Q: The target is 4a-hydroxytetrahydrobiopterin dehydratase from Piscirickettsiaceae: MNERWKLKKKPASLEARFEFNDFEKLRAFLDELAEQADLLDHHPNISFGRGHASVIIYSNSEELTEIDYALAKGIDEGFHRVTAYLQGSES

The starting binder is an antibody Fv: VH: QVQLVQSGAEVKKPGASVKVSCKASGYIRTIRALNWMRQAPGQGLEWMGWIHIHFGLKTYADKFQGRVTFTLDTSISTAYMELSRLRSDDTAVYYCARVMVLKNSGASDYWGQGTLVTVSS VL: DVVMTQSPLSLPVTLGQPASISCRSSQSLLSSDGKTYLHWYLQKPGQSPQLLIYLASNRFSGVPDRFSGSGSGTDFTLKISRVEAEDVGVYYCMQTLHIPSTFGQGTKLEIK

Modelled complex:
Amino acid sequence: MNERWKLKKKPASLEARFEFNDFEKLRAFLDELAEQADLLDHHPNISFGRGHASVIIYSNSEELTEIDYALAKGIDEGFHRVTAYLQGSES
Amino acid sequence: QVQLVQSGAEVKKPGASVKVSCKASGYIRTIRALNWMRQAPGQGLEWMGWIHIHFGLKTYADKFQGRVTFTLDTSISTAYMELSRLRSDDTAVYYCARVMVLKNSGASDYWGQGTLVTVSS
Amino acid sequence: DVVMTQSPLSLPVTLGQPASISCRSSQSLLSSDGKTYLHWYLQKPGQSPQLLIYLASNRFSGVPDRFSGSGSGTDFTLKISRVEAEDVGVYYCMQTLHIPSTFGQGTKLEIK
Repeated sequence: MNERWKLKKKPASLEARFEFNDFEKLRAFLDELAEQADLLDHHPNISFGRGHASVIIYSNSEELTEIDYALAKGIDEGFHRVTAYLQGSES
Repeated sequence: QVQLVQSGAEVKKPGASVKVSCKASGYIRTIRALNWMRQAPGQGLEWMGWIHIHFGLKTYADKFQGRVTFTLDTSISTAYMELSRLRSDDTAVYYCARVMVLKNSGASDYWGQGTLVTVSS
Repeated sequence: DVVMTQSPLSLPVTLGQPASISCRSSQSLLSSDGKTYLHWYLQKPGQSPQLLIYLASNRFSGVPDRFSGSGSGTDFTLKISRVEAEDVGVYYCMQTLHIPSTFGQGTKLEIK
């Protein structure tokens, strides 16, 4: 899990920010999130402002569980795909 | 294959609010987001903002921030745009349009028929 | 905001002749994904806008092949190889890379 995720308690949640410089990447990111949320049947809360998306994953239980971390990992991977396009970015 | 049908024309006084509806039919699962635009008589197109369907996430153009609200009623496949504190320069045809998903273009490919809102004293 | 500047604003054309409309953006519309987020619309008299070209050069479904788009970066062109009576209306360019999305001011195509 990327270090951008902050662990919170009361309620148990994972919270992260994702920075975007343009609308195209925001659209792609939200579509990636929707797909991941549907796949896991676990849906984050999202807000957007000032060039960033704030994502909060609330646990369905008193503590964070494996599905919460799986969703965070899926979101991180989606963000990487959106921001690491191949033009001028070889690795 | 997607149709967007908007509510009828409205006449409002300055200071009032208007709520324009946009009902989707056909392949509504293809609607990931909606754009809202307006066009003053004899003028060009202006983007008002956008709403993502899955998350209800909204982005408004700065000039409308604080006066416009986008909402969804997914049970009847309908989106709404409400504009408050109307002024005479809000007289325009208001459009909703599907955001095209193909190649992540963000273009507006299917448009509603438009809703004329007239603001006059 | 990204300013989209169209020229000419008024374009009288003889039927059967070519037409060319320019659109220039105040910022690059080329994304790191290699795509150019510039689209063209036609608004026929009394109608809603209709999509002609997306991502600078792709014709939307059902658009006649006499319409073509070109350009990248900040300078874009819509061409109509042979103008027909049904092409009358106002043409708009639009960008969807930067928030807010913005339109050009429009080019009114008329038959002279």

Where do they meet?

A: Mainly along a target helix and a nearby strand. The heavy chain (HC) covers target Phe23, Leu30, Ala34, Ile46 and Phe48, while the light chain (LC) meets target Asp22 through Lys25. Numbering is sequential along each chain. All structures and binding effects here are computed rather than measured, so they may be mistaken.

Q: HC Gly106, in CDR-H3, just grazes target Arg27. How does p.Gly106Glu affect complex formation?

A: It is predicted to be strongly disfavoured, with no reliable pose. Glutamate could in principle pair with arginine, but the loop may need glycine's small size or flexibility. The parent sequence, meaning the best so far, stays unchanged.

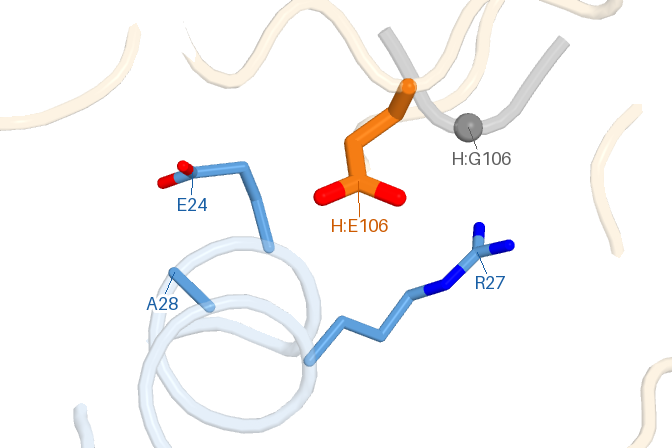
HC p.Gly106Glu near target Glu24, Arg27 and Ala28, with the old side chain gray, the new one orange and target residues blue. In every panel, a dashed line is a polar contact in that particular model; the text goes by what most predictions agree on, which may be fewer bonds.

Q: LC Leu97, in CDR-L3, rests against target Asp22 and shares a backbone hydrogen bond with target Phe23. Is p.Leu97Trp favourable or unfavourable?

A: Very unfavourable, by prediction, so it is dropped. No dependable pose emerges; perhaps the bulky indole keeps the two backbones apart.

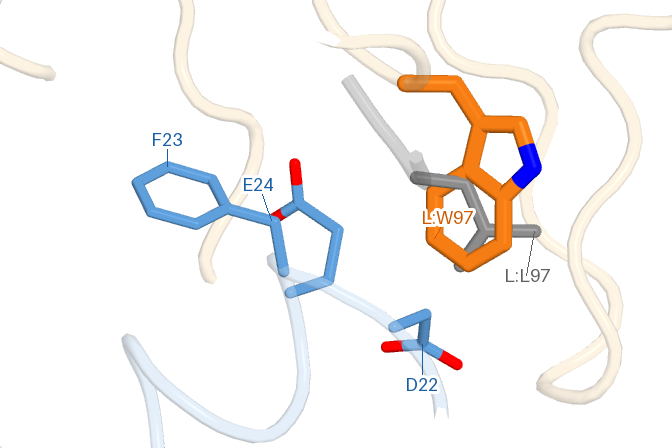
LC p.Leu97Trp beside target Asp22, Phe23 and Glu24.

Q: LC Ile99, in the same loop, contacts target Phe23 and Phe48. Is the p.Ile99Met design a better binder than the parent sequence?

A: No, they are predicted to be on par, and isoleucine stays. Methionine touches only target Phe23, and HC Leu57 loses target Ile46. One medium-sized hydrophobic residue seems to serve about as well as the other.

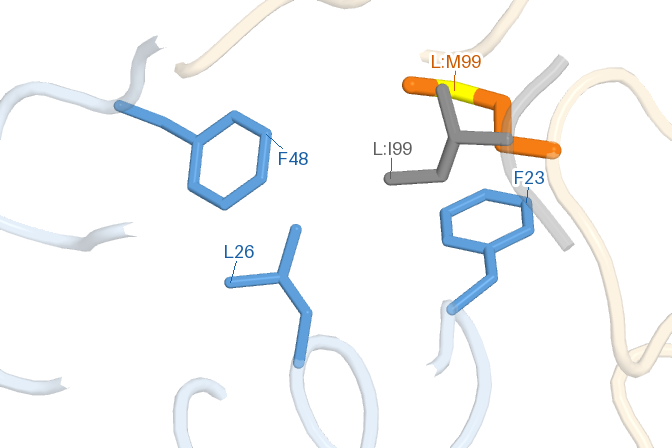
LC p.Ile99Met with target Phe23, Leu26 and Phe48.

Q: LC Ser101, also in CDR-L3, brushes target Phe23. What is the predicted effect of p.Ser101Leu?

A: Complex formation is predicted to be favoured, and the swap is kept. Leucine makes no lasting target contact. HC Arg32 moves its salt bridge from target Asp31 to Glu35 and lies against target Asp31 and Ala34, while HC Trp47 loses target Phe23 and HC Leu57 loses target Ser47. The benefit may be indirect, through how the antibody sits.

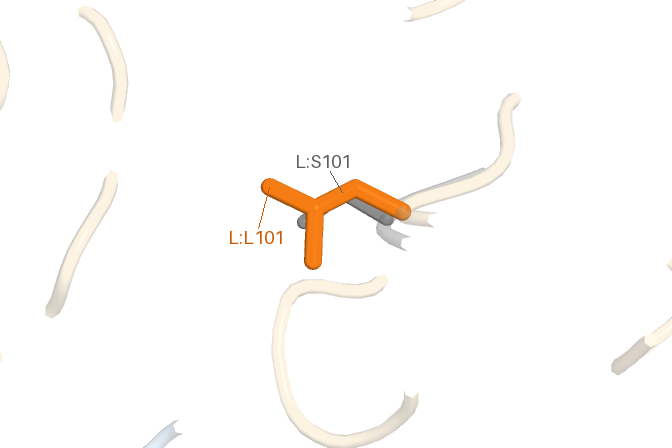
LC p.Ser101Leu, with the old binder laid onto the new pose and no target residue close enough to draw.

Q: HC His54, in CDR-H2, touches target Ala34 and hydrogen-bonds to target His43. Is p.His54Tyr favourable or unfavourable?

A: Unfavourable in the prediction, so histidine remains. Tyrosine keeps both contacts, reaches target Ala37 and hydrogen-bonds to target Asp38. Those additions do not explain the decline, but they show that more contact need not improve a design.

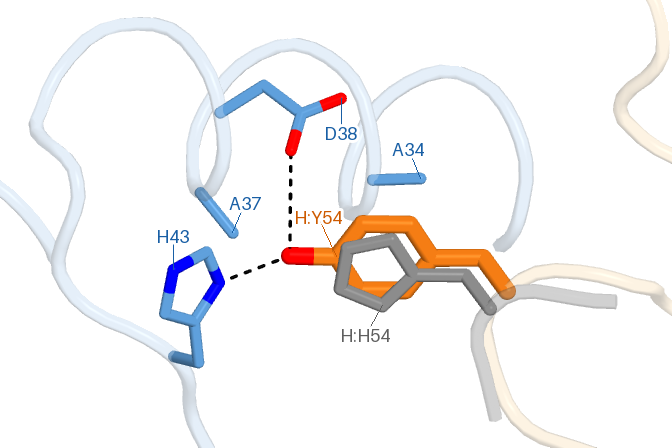
HC p.His54Tyr among target Ala34, Ala37, Asp38 and His43.

Q: Its neighbour HC Phe55 nestles among target Leu30, Leu33, Ala34 and Ile46. Does p.Phe55Gln make a better binder?

A: No, it is predicted to be far poorer and is discarded. It cannot be placed with confidence. A polar amide is probably a poor substitute for an aromatic ring in this hydrophobic patch.

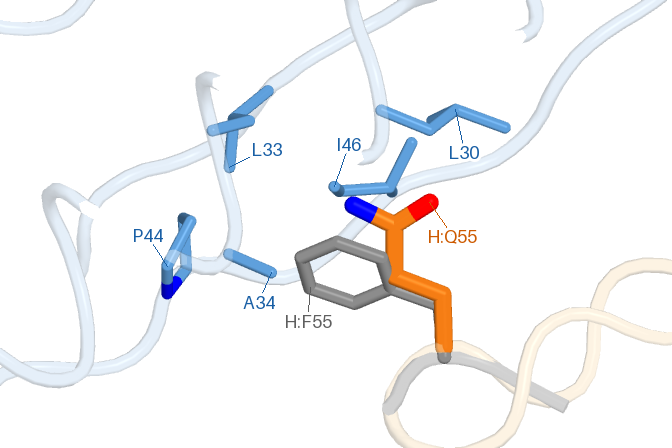
HC p.Phe55Gln laid onto the earlier design's pose, with target Leu30, Leu33, Ala34, Pro44 and Ile46.

Q: HC Ser105, in CDR-H3, lightly touches target Arg27. What does p.Ser105Trp do to complex formation?

A: It is predicted to be disfavoured, so serine stays. Tryptophan bonds to target Arg27 through its backbone, which requires no large ring. Adjacent HC Asn104 loses its own backbone bond to that arginine and its contact with target Ala28, suggesting that the bulk disturbs the loop.

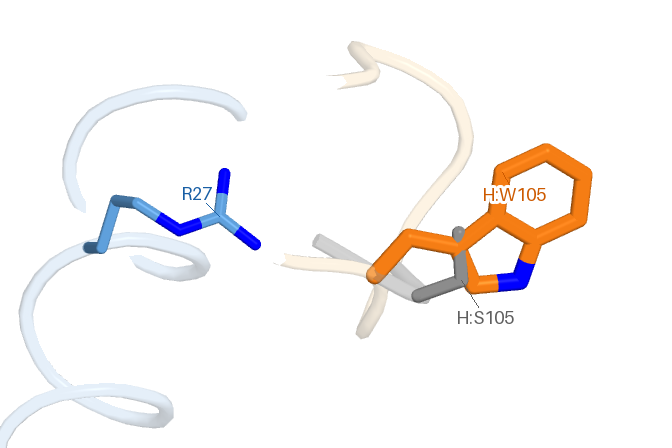
HC p.Ser105Trp beside target Arg27.

Q: In the current parent sequence, LC Ile99 contacts only target Phe23. Is p.Ile99Ala favourable or unfavourable?

A: Favourable, as modelled, and it is carried forward. Alanine still reaches target Phe23, and LC Leu97 regains its contact with target Asp22 and its backbone bond to target Phe23. LC Tyr37 switches its hydrogen bond from target Glu24 to Lys25, and LC Asp33 no longer sits near the like charge of target Glu24. A smaller side chain may let the light chain settle more comfortably.

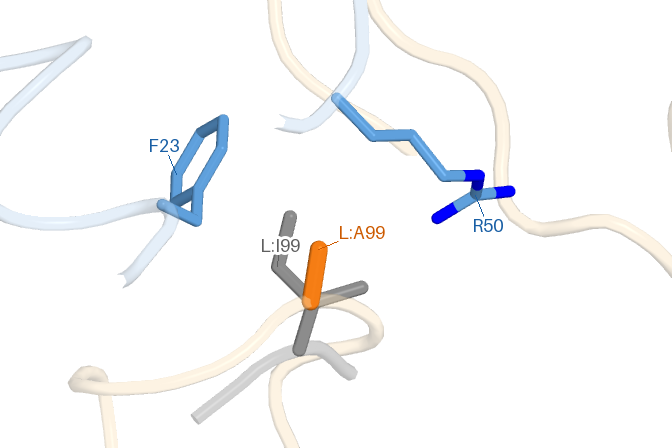
LC p.Ile99Ala with target Phe23 and Arg50.

Q: Next door, LC His98 skims target Asp22 and Phe23. Is the p.His98Gln design a better binder?

A: No, it is predicted to be poorer and is not kept. Glutamine hydrogen-bonds to target Asp22, but LC Tyr37 switches back to target Glu24, and LC Asp33 again approaches that acid. These shifts, more than glutamine itself, may account for the setback.

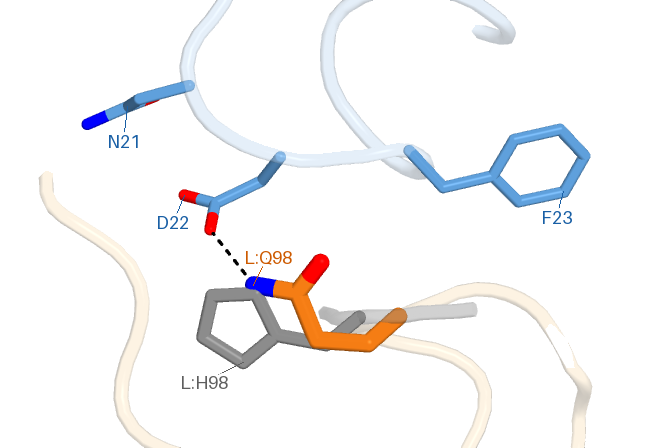
LC p.His98Gln near target Asn21, Asp22 and Phe23.

Q: HC Leu102, in CDR-H3, has no persistent target contact. What is expected of p.Leu102Ser?

A: Complex formation is predicted to be favoured, giving a new parent sequence. Serine has no persistent contact either. LC Tyr37 now leans on target Lys25, while HC Asn104 loses its backbone bond to target Arg27. The contacts offer no clear explanation.

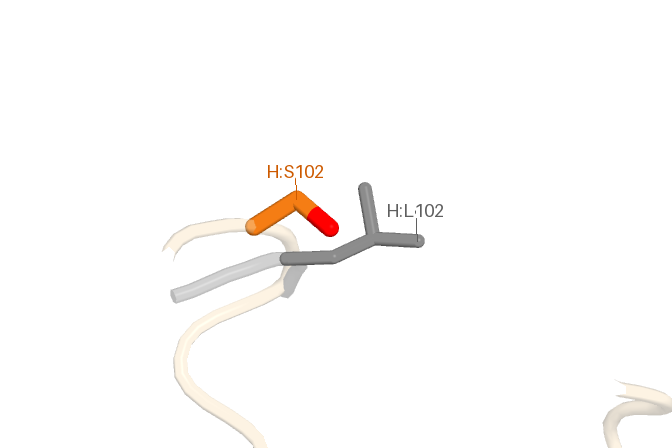
HC p.Leu102Ser, with no target residue close enough to draw.

Q: HC Phe55 now contacts target Leu30, Leu33, Ala34, Pro44 and Ile46. Is p.Phe55Met favourable or unfavourable?

A: Strongly unfavourable by prediction, with no trustworthy pose, so phenylalanine stays. Since methionine and glutamine both fare badly, the patch probably needs the ring's broad, rigid shape as well as its hydrophobicity.

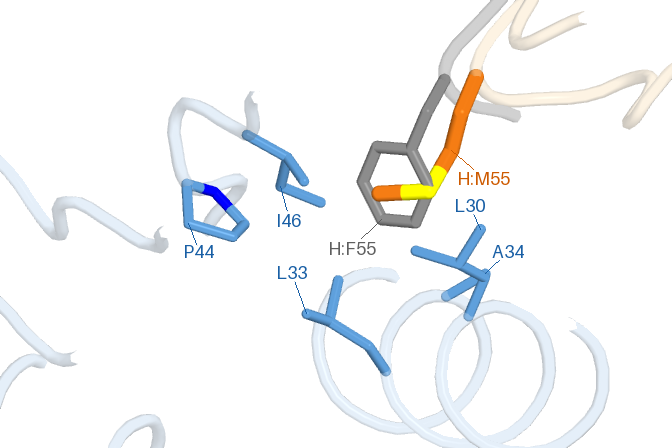
HC p.Phe55Met with target Leu30, Leu33, Ala34, Pro44 and Ile46.

Q: LC His98 still skims target Asp22 and Phe23. With HC Ser102 in place, does p.His98Gln give a better binder?

A: No, the two are predicted to be on par, and histidine is retained. Glutamine rests against target Asp22 without the earlier shifts around it. Its effect seems to depend on the parent sequence, though it helps in neither case.

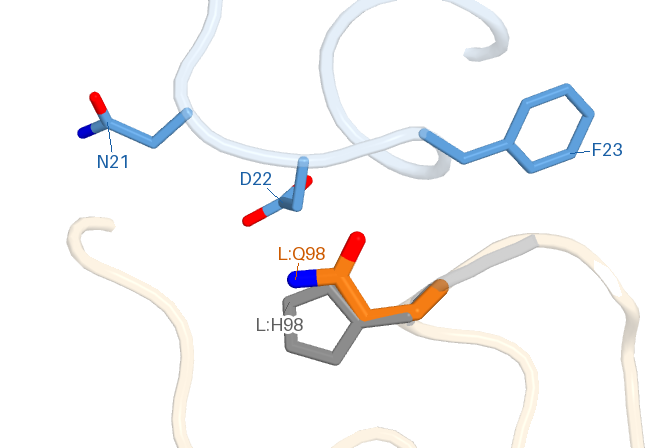
LC p.His98Gln beside target Asn21, Asp22 and Phe23.

Q: One design combines HC p.Arg32Tyr, HC p.Thr59Ser and LC p.Ser31Arg. HC Arg32, in CDR-H1, lies along the target helix, forming salt bridges with its Glu35 and Asp38. HC Thr59, in CDR-H2, grazes target Phe23 and Phe48, and LC Ser31, in CDR-L1, grazes target Asp22 and Lys25. What happens to complex formation?

A: It is predicted to be heavily disfavoured, with no reliable pose, and all three are dropped. Removing the salt bridges is a plausible cause, but no single swap can be blamed.

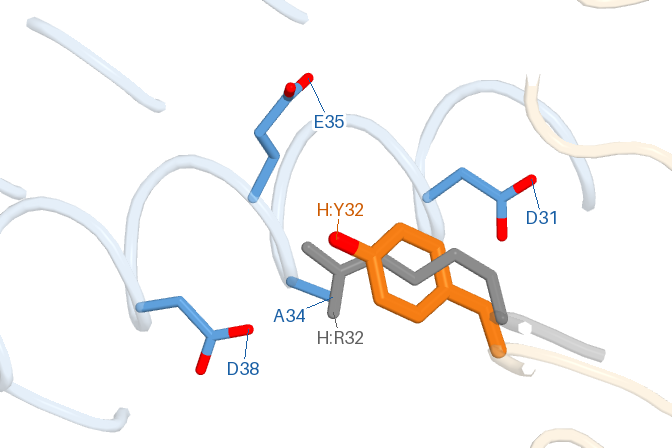
HC p.Arg32Tyr with target Asp31, Ala34, Glu35 and Asp38.

Q: LC Tyr37, in CDR-L1, lies against target Glu24 and Lys25, hydrogen-bonding to the latter. Is p.Tyr37Lys favourable or unfavourable?

A: Very unfavourable, as computed, so tyrosine remains. Lysine forms a salt bridge with target Glu24, but LC Asp33 loses its bridge to target Lys25 and ends up near target Glu24. A neutral ring may suit these adjacent opposite charges better than a residue that attracts one and repels the other.

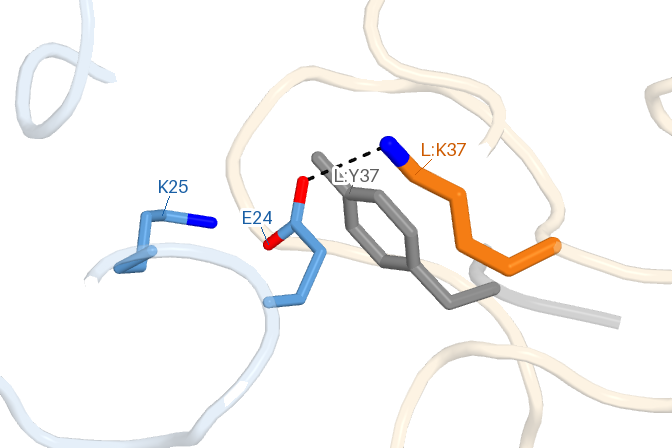
LC p.Tyr37Lys beside target Glu24 and Lys25.

Q: Another design combines HC p.Ala33Ser in CDR-H1, HC p.Val101Arg in CDR-H3 and LC p.Thr36Asn in CDR-L1. None of the old residues consistently touches the target. Is it a better binder?

A: Yes, it is predicted to be better, and all three are kept. Of these, only HC Arg101 engages the target, through a salt bridge with its Glu35. HC Arg32 stops packing against that glutamate but keeps its bridge, and HC Trp50 gains target Phe48. The added charge pair may help, although the swaps' effects cannot be separated.

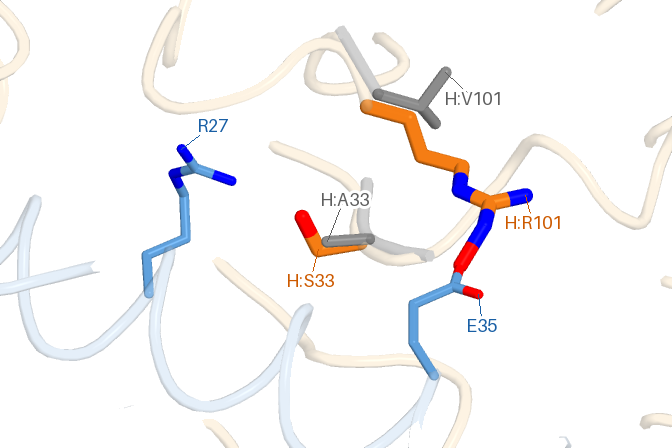
HC p.Val101Arg and HC p.Ala33Ser with target Arg27 and Glu35.

Q: HC Met100, in CDR-H3, has only a glancing contact with target Arg27. How does p.Met100Phe affect complex formation?

A: It is predicted to leave it essentially unaffected, so methionine stays. Phenylalanine makes no stable target contact, suggesting that this side chain contributes little directly.

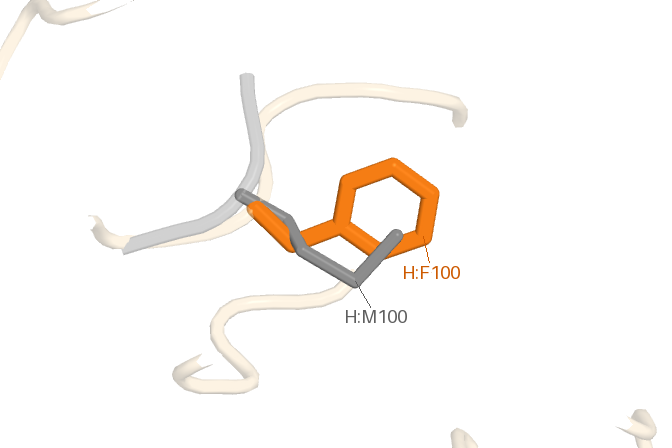
HC p.Met100Phe, with no target residue close enough to draw.

Q: Which design is best overall?

A: The one carrying HC p.Ala33Ser, p.Val101Arg and p.Leu102Ser with LC p.Thr36Asn, p.Ile99Ala and p.Ser101Leu. It is predicted to bind far better than the start, with a confidently modelled interface.

Its sequence is: VH: QVQLVQSGAEVKKPGASVKVSCKASGYIRTIRSLNWMRQAPGQGLEWMGWIHIHFGLKTYADKFQGRVTFTLDTSISTAYMELSRLRSDDTAVYYCARVMRSKNSGASDYWGQGTLVTVSS VL: DVVMTQSPLSLPVTLGQPASISCRSSQSLLSSDGKNYLHWYLQKPGQSPQLLIYLASNRFSGVPDRFSGSGSGTDFTLKISRVEAEDVGVYYCMQTLHAPLTFGQGTKLEIK

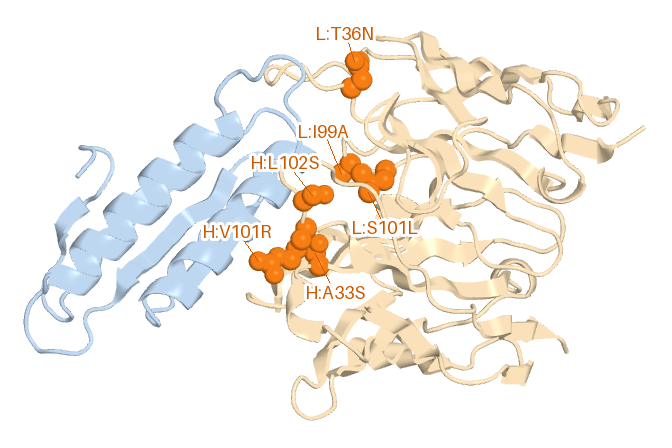
The whole final complex, with the target pale blue, the binder pale orange and side chains that differ from the start as orange spheres.

Q: What does this target want from a binder?

A: The predictions favour a hydrophobic centre supplied by CDR-H2. The ring of HC Phe55 covers target Leu30, Leu33, Ala34, Pro44 and Ile46, with HC Trp50 and HC Leu57 extending the cover to target Phe48. Alongside, HC His52 and HC His54 hydrogen-bond to target Asp31 and His43 respectively.

They also favour positive charge facing the acidic part of the helix, where HC Arg32 pairs with target Glu35 and Asp38, and HC Arg101 with target Glu35.

On the light chain, they favour tyrosine at LC 37 and an acid at LC 33 that pairs with target Lys25 while avoiding target Glu24. Around target Phe23, the preferred arrangement is small LC Ala99, hydrophobic LC Leu101, which touches it in the final model, and LC Leu97 with its backbone hydrogen bonds intact.

The predictions argue against replacing the rings at HC 55 or LC 37 with flexible chains, putting glutamate at HC 106, or adding aromatic bulk at HC 54, HC 105 or LC 97. A new hydrogen bond or salt bridge is not enough by itself to improve predicted binding.